A glutamine on the face of a helix, flanked by a glutamate and two leucines, marks the site where this nanobody meets its target, a four helix bundle protein from Hymenobacter. Every complex described here is a computed model, and every binding outcome a prediction drawn from such models.

Target sequence: MHDYRELRVWQDAINLAVEVYQLTSLFPSSEKFNLVSQMNRAAVLVGSNIGEGAGRASNAEFTQFLHYASGSCTELITQIVIAERLGFASKEGAETVSARVQSVHRQIISLIQTLRKG

Starting nanobody: EVQLVESGGGLVQTGGSLRLSCTASGSVTFKYAAGWYRQVPGTQYELVAGIIWSGLLQYEDSVKGRFTISRDNAKNTLYLQMNSLKPEDTGMYYCAGTDLETGELSWGQGTQVTVSS

Predicted starting complex, target first:
């Protein structure tokens, strides 16, 4: 059993969450308990679900948590689009962070496929 | 106690340039989230330019291509290079850095930028 902290997808998810926290810290303070809170939660849940799933005994349990992580990725992408349309995030910044979410998302899907084969 | 000091504002003609500087001290750093905000008369404060630890940049649409944010972590200084200035850029400009004691942004006192036609 490999340590989940050595998984590239977990490492990338942690870095993504830190980046989201810093990006949302620049948003208007009026959003601290609204969009900022929601985006930060979604970003944290990506890595949290990967880590929790990796600690489970079976591939089926791991896969279930990877599906939760996948859902958090699509939620976060949606929230980034909202942030861009509200003018809180620039188009360039939103595209960059969305691409990083999409990269993590693809790694999650690839891992799910691997677990189903084995 | 003042932990953020802006400088470099002033009066400039349309098409001109200014470079704003902000020096942080105490518990405030530009190493993480940092940015420049402005208040245009009759409006709310808006992020003009931001930078985070990874180097990811944020610019308000109206300043893209004209303004450049940068930092010098060794000097604990944040910069805003403002080119091709327009009267619409007139306003009070504030720097913001991360306060390591609170984990939130701390703001300076501001520097006035006035662009005449």
């Amino acid at each position: 059993m490999h340590d989940y902290r050595e998984l590239r997808v977990w490492q990338d998810a942690i870095n993504l969450a830190v980046e989201v926290y810093q990006l949302t810290s620049l948003f208007p303070s009026s959003e601290k308990f609204n969009l900022v809170s929601q985006m930060n939660r979604a970003a944290v849940l990506v890595g949290s679900n990967i880590g929790e799933g990796a600690g489970r005994a079976s591939n089926a349990e791991f896969t279930q948590f990877l599906h939760y992580a996948s859902g958090s990725c699509t939620e976060l992408i949606t929230q980034i689009v909202i942030a861009e349309r509200l003018g809180f995030a620039s188009k360039e910044g939103a595209e960059t962070v969305s691409a990083r979410v999409q990269s993590v998302h693809r790694q999650i899907i690839s891992l799910i496929q691997t677990l189903r084969k084995g | 106690e003042v932990q953020l000091v802006e400088s470099g504002g002033g009066l400039v003609q349309t098409g001109g340039s200014l470079r704003l500087s902000c020096t942080a001290s105490g518990s405030v750093t530009f190493k993480y989230a940092a940015g420049w905000y402005r208040q245009v008369p009759g409006t709310q404060y808006e992020l003009v330019a931001g930078i985070i630890w990874s180097g990811l940049l944020q610019y308000e649409d109206s300043v893209k291509g004209r303004f450049t944010i940068s930092r010098d972590n060794a000097k604990n200084t944040l910069y805003l290079q403002m080119n091709s200035l327009k009267p619409e850029d007139t306003g009070m400009y504030y720097c913001a850095g991360t306060d390591l004691e609170t984990g939130e942004l701390s703001w300076g006192q501001g520097t006035q930028v006035t662009v005449s036609s």

Numbering runs sequentially along each chain, not by an antibody scheme. The glutamine is target Gln22. Binder Ala33 in CDR1 and Ile52 and Trp53 in CDR2 gather around it, and the Trp53 backbone hydrogen bonds to it. Binder Ser54 hydrogen bonds to target Glu19, while binder Leu56 and Gln58 reach the target stretch from Ser90 to Thr96. Framework residues Tyr37 and Leu47 meet target Leu26, and Glu104 in CDR3 pairs with target Lys32.

Upon G50M+S54F, the complex with the target is predicted to form far less readily. In the starting CDR2, Gly50 grazes target Leu26 and Ser54 bonds to target Glu19; the variant has no reliable pose. Phenylalanine cannot supply the serine's hydrogen bond, and methionine may crowd the interface, so either could be responsible. The starting design remains the incumbent, the best so far, on which the next variant is built.

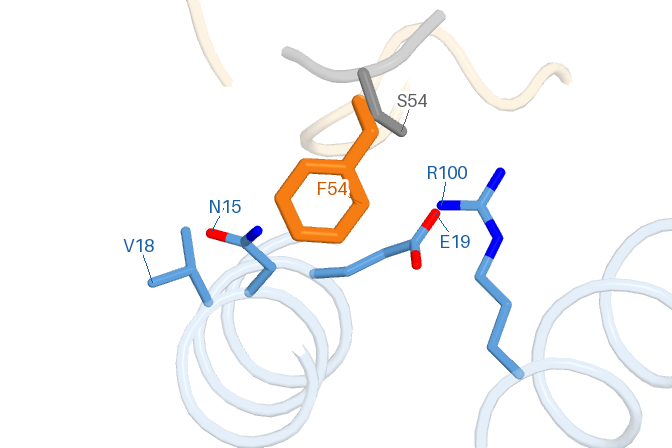
S54F laid onto the earlier design's pose, with the old side chain in gray, the new one in orange, and target Asn15, Val18, Glu19 and Arg100 in blue. The close-ups each come from a single predicted structure, whose polar contacts are dashed; some don't hold up in repeat predictions, and the text doesn't count them.

With W53L, the modelled hold of the binder on the target tightens. The CDR2 tryptophan rests against target Val18 and Gln22; leucine gives up that packing and keeps only the backbone hydrogen bond to Gln22. The backbone therefore seems to be the useful part, and the bulky ring may cost more to accommodate than it returns. W53L is carried forward.

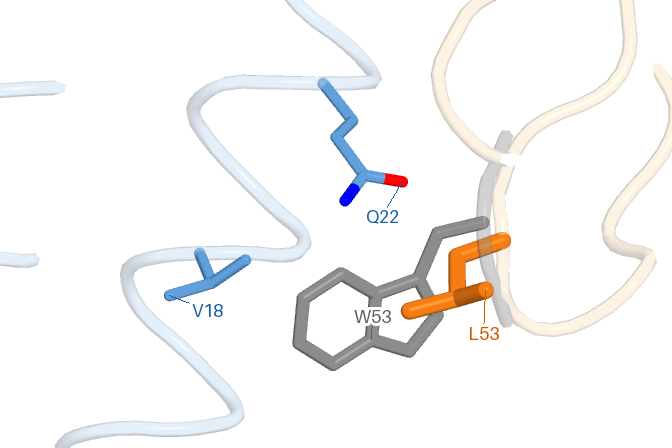
W53L beside target Val18 and Gln22.

The predicted grip of the Y32N+Y59W variant on the target tightens. Binder position 32 in CDR1 only brushes target Gln22, before and after, and position 59 in CDR2 stays equally marginal to target Ser90. Binder Gln58 even loses a hydrogen bond to the backbone of target Phe88. The contacts do not explain the gain, but both substitutions join the incumbent.

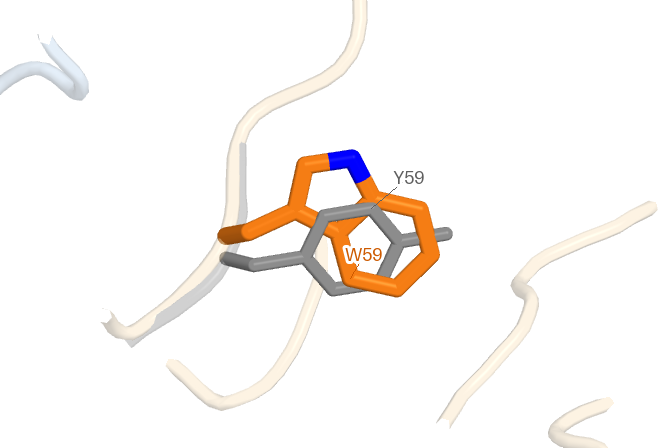
Y59W, with no target residue near enough to be drawn.

With G50Y+S54F+L105I in place, computed binding is far weaker than for the incumbent, and the variant is dropped. No dependable complex emerges. Binder Ser54 again loses the hydroxyl that serves target Glu19, and a large side chain again replaces binder Gly50 near target Leu26. That repetition points to CDR2, although the change at CDR3 Leu105, on the fringe of target Ser25 and Leu26, cannot be cleared.

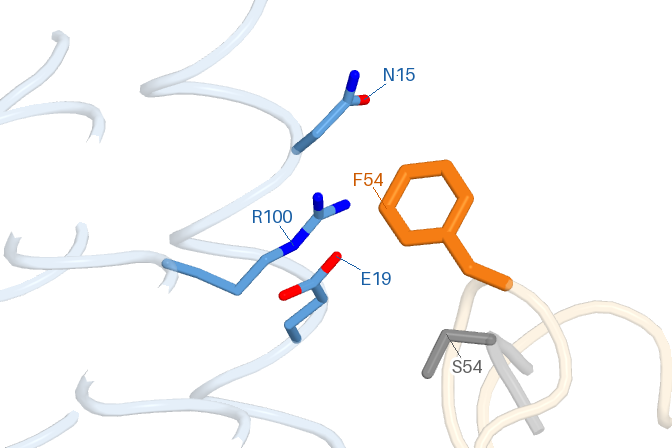
S54F with target Asn15, Glu19 and Arg100.

As far as predicted binding goes, I52K+L56F is strongly detrimental. In the incumbent's CDR2, Ile52 lies against target Glu19 and Gln22, and Leu56 covers target Gly93 and Thr96. The variant cannot be placed with confidence and is set aside. Lysine might look like a partner for the glutamate, but burying its charge could be costly, and a rigid phenyl ring may fit the helix less well than leucine.

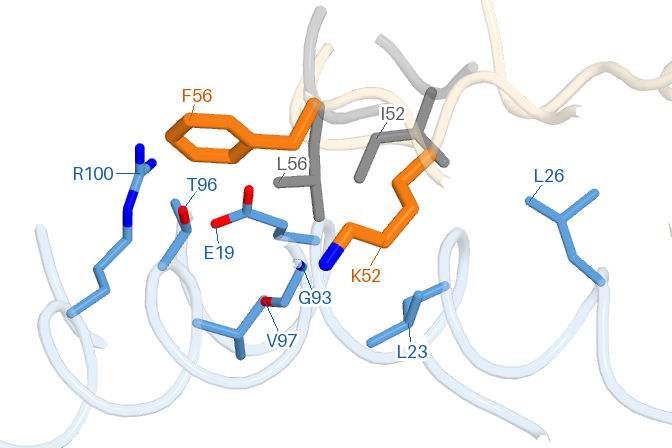
I52K+L56F laid onto the earlier design's pose, among target Glu19, Leu23, Leu26, Gly93, Thr96, Val97 and Arg100.

T29S+A34G+E101S is expected to leave this binder about as able to bind the target. Binder positions 29 in CDR1 and 101 in CDR3 make no lasting contact in either form, and position 34 just skims target Leu26. Binder Ala33 loses its packing against target Gln22 at no evident cost. These peripheral changes appear tolerated, but they are not kept.

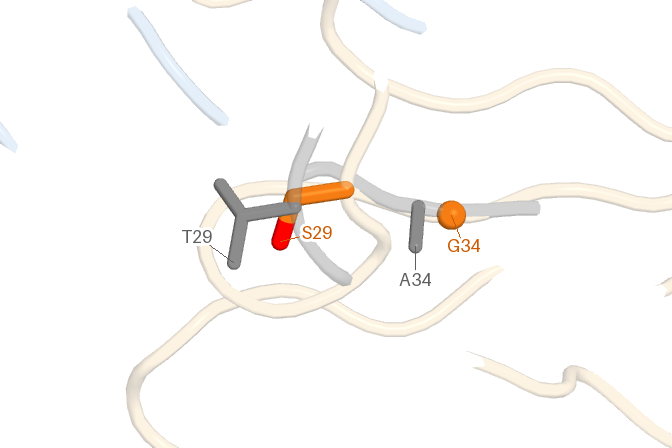
T29S+A34G, with no target residue within drawing distance.

Upon A33T+S54E+T102S, the modelled complex forms far less readily, with no trustworthy pose. In the incumbent, Ala33 nestles against target Gln22 and Leu26, where a branched threonine may not fit. Glutamate at binder position 54 would face target Glu19 with a like charge in place of a hydrogen bond donor. Both are likelier causes than the change at CDR3 Thr102, which has no steady contact. The incumbent stands.

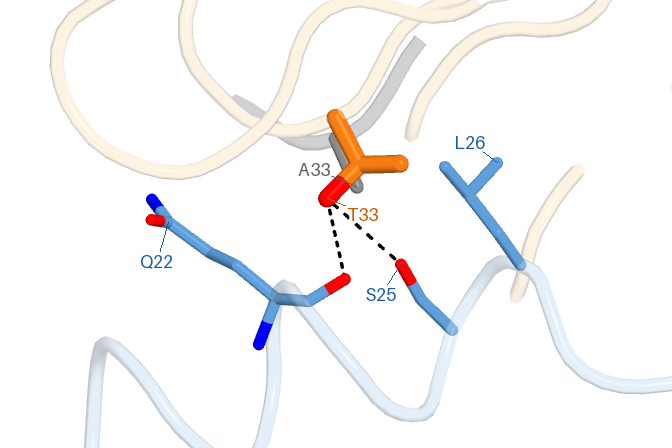
A33T with target Gln22, Ser25 and Leu26.

With I52L+L57R+E104L, the binder's predicted hold loosens sharply. The substitutions reshape binder Ile52 against target Glu19 and Gln22, add a charge where binder Leu57 skirts target Ser90 and Gly93, and remove the acid that pairs with target Lys32. The variant finds no convincing pose, so these effects cannot be separated, and none of the three is retained.

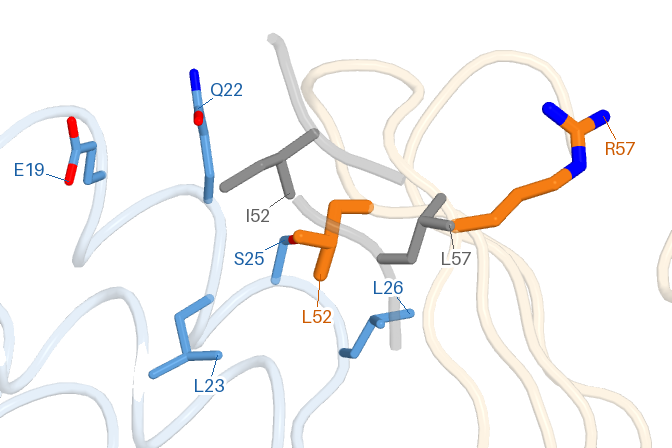
I52L+L57R with target Glu19, Gln22, Leu23, Ser25 and Leu26.

The computed grip of the L105M variant neither tightens nor loosens appreciably. Methionine in CDR3 settles against target Ser25, which leucine hardly reaches. Meanwhile target Leu26 gains packing from binder Gln58 and loses it from binder Leu47. Contacts seem to be redistributed without net benefit, and the incumbent keeps Leu105.

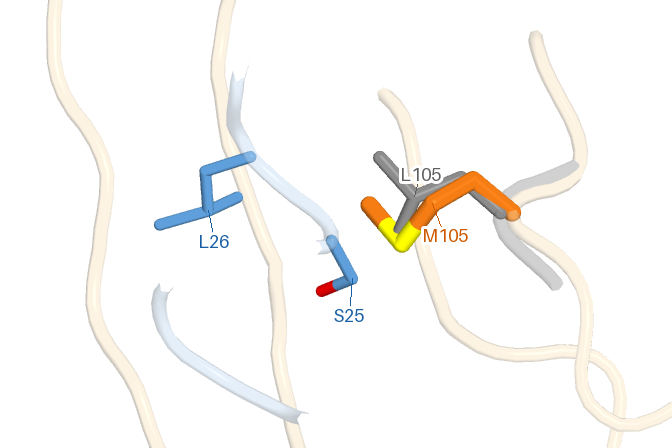
L105M next to target Ser25 and Leu26.

With L53G+L57Q+E104D in place, predicted binding is stronger than for the incumbent. Binder Gly53 keeps the backbone hydrogen bond to target Gln22, binder Gln57 stays at the margin of target Ser90 and Gly93, and binder Asp104 preserves the salt bridge to target Lys32. The unchanged contacts offer no explanation. Glycine may let CDR2 turn with less strain, but this variant does not isolate it. All three substitutions are carried forward.

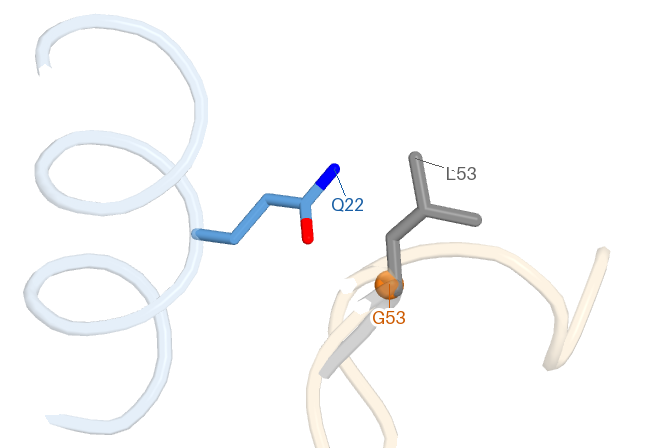
L53G beside target Gln22.

F30V+G53L is expected to leave the binder much less able to bind the target. Position 30 in CDR1 has no stable contact either way, and the backbone bond from binder position 53 to target Gln22 survives. Elsewhere, binder Leu47 comes away from target Leu26, and binder Gln58 from target Ala89. The result fits a preference for glycine, though Phe30 could also support the binder's loop structure. Both substitutions are discarded.

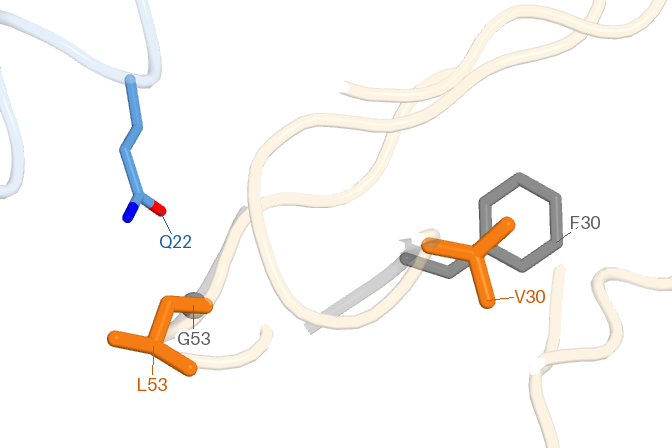
F30V+G53L with target Gln22.

Upon A33Y, the complex is predicted to form far less readily. The methyl group of binder Ala33 fits against target Gln22 and Leu26, whereas the tyrosine variant has no credible pose. Here a single substitution accounts for the loss, most plausibly because the space is too small for an aromatic ring. Alanine stays.

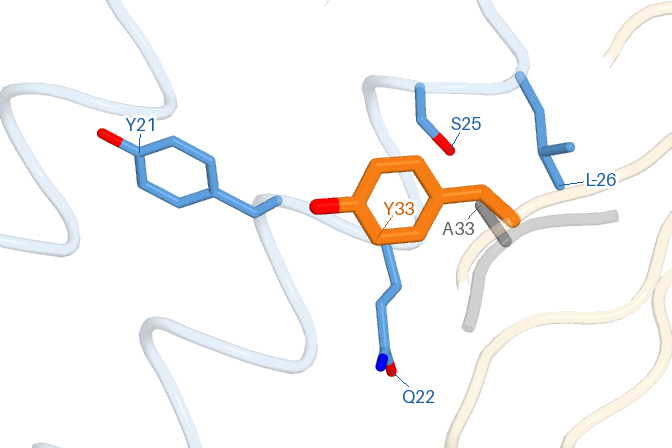
A33Y among target Tyr21, Gln22, Ser25 and Leu26.

With N32D+A33I+D104A, the modelled hold on the target loosens greatly, and the pose becomes uncertain. Binder Asn32, only lightly in touch with target Gln22, becomes charged; binder Ala33 grows; and binder Asp104 loses the carboxylate that engages target Lys32. Crowding at position 33 would agree with the threonine and tyrosine variants, but the lost salt bridge may also count. The incumbent is unchanged.

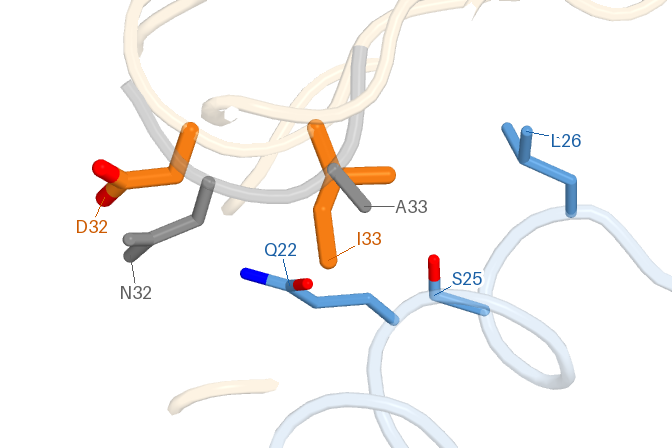
N32D+A33I with target Gln22, Ser25 and Leu26.

The predicted grip of the L105H variant loosens. Where the CDR3 leucine makes only glancing contact, histidine both leans on target Ser25 and hydrogen bonds to it. However, binder Ala33 loses its packing against target Leu26. A new bond at the rim may not repay a disturbance nearer the centre, and leucine is retained.

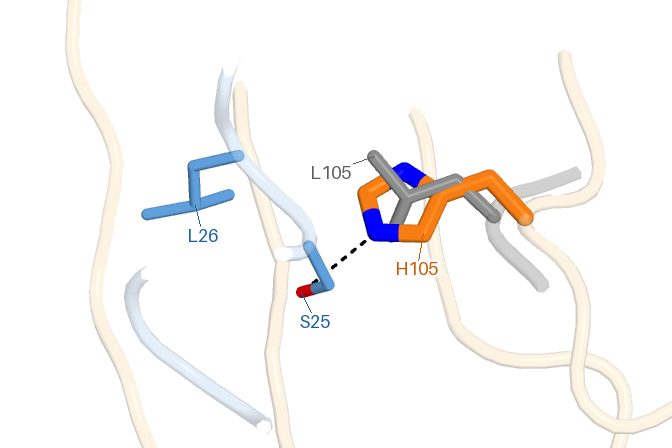
L105H next to target Ser25 and Leu26.

With L56R in place, computed binding is far weaker than for the incumbent. Leu56 in CDR2 lies over target Gly93 and Thr96, and with arginine no reliable arrangement is found. A glycine in a helix leaves a shallow hollow that a compact nonpolar side chain can cover, and a long, charged one probably suits it poorly. The substitution is dropped.

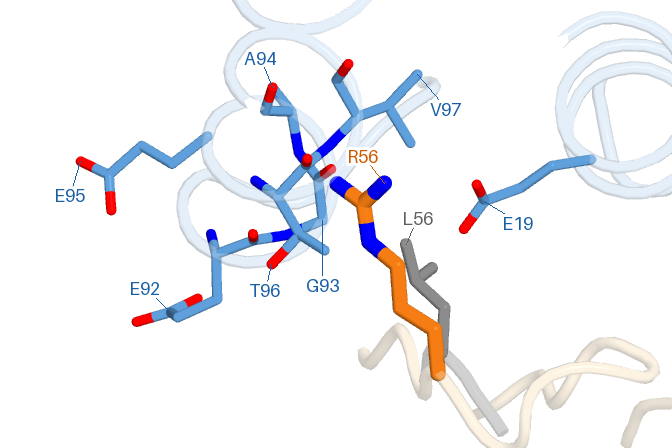
L56R laid onto the earlier design's pose, with target Glu19 and the stretch from Glu92 to Val97.

As far as modelled binding goes, I52L+G53R is strongly detrimental. Binder position 52 trades target Glu19 for Leu23 while staying on Gln22. Binder Arg53 keeps the backbone bond to that glutamine and adds packing against it, and binder Ala33 gains a backbone bond to it too, but binder Gln58 leaves target Ala89. The extra contacts may come at the price of a distorted CDR2. Neither substitution is kept.

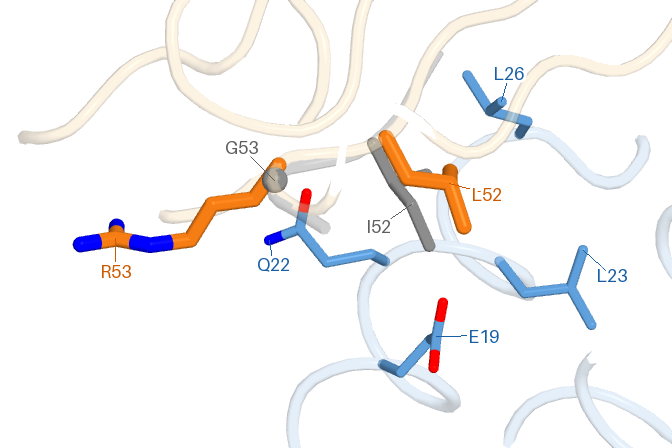
I52L+G53R with target Glu19, Gln22, Leu23 and Leu26.

D104E is expected to leave the binder about as able to bind the target. Either acid in CDR3 forms the salt bridge with target Lys32, so side chain length seems to matter little. This suggests that the earlier gain from L53G+L57Q+E104D comes from one or both of its CDR2 substitutions. The incumbent keeps Asp104.

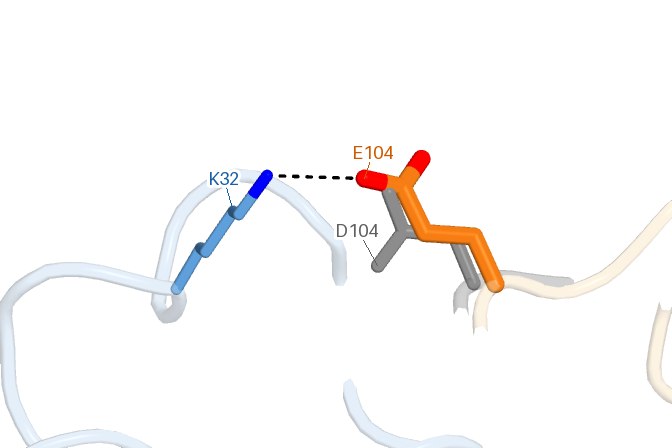
D104E facing target Lys32.

The best design overall carries Y32N+W53G+L57Q+Y59W+E104D. It is predicted to bind far better than the starting nanobody, and its interface is modelled with confidence.

Final sequence: EVQLVESGGGLVQTGGSLRLSCTASGSVTFKNAAGWYRQVPGTQYELVAGIIGSGLQQWEDSVKGRFTISRDNAKNTLYLQMNSLKPEDTGMYYCAGTDLETGDLSWGQGTQVTVSS

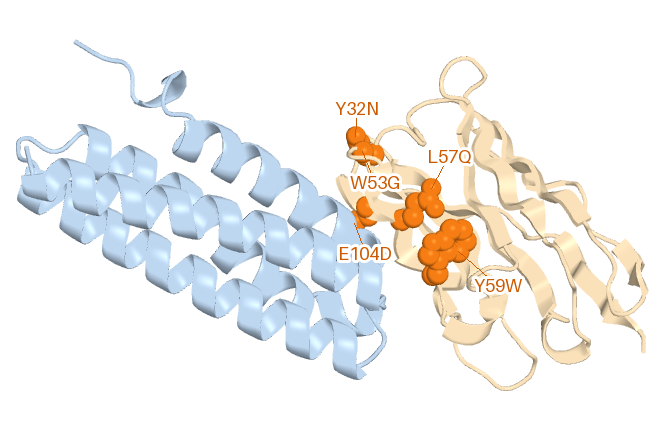
The whole final complex, with the target in pale blue, the binder in pale orange, and side chains that differ from the start as orange spheres.

For this target, the predictions favor a close fit of modest side chains around Gln22. On the binder, that means alanine at 33 against target Gln22 and Leu26, isoleucine at 52 against target Glu19 and Gln22, and little bulk at 53, where the backbone makes the hydrogen bond. They also favor serine at 54 as a donor to target Glu19, leucine at 56 over target Gly93 and Thr96, and either acid at 104 opposite target Lys32. Single substitutions support the preferences at 33, 53 and 56; the case for Gly50, Ile52, Ser54 and keeping the acid rests on combined changes.

Several binder residues that are never varied complete the final interface. Tyr37 hydrogen bonds to the backbone of target Leu26, and Leu47 lies against that same residue. Gln58 contacts target Leu23 and Ala89 and bonds to target Ser90 and the Phe88 backbone, while framework Lys64 forms a salt bridge with target Glu92.

The predictions argue against added bulk at binder positions 33, 50, 53 and 54, positive charge at 52, 53 or 56, and an acid facing target Glu19. They also caution against adding contacts for their own sake, since a new hydrogen bond can accompany weaker predicted binding, and a smaller side chain that touches less can improve it.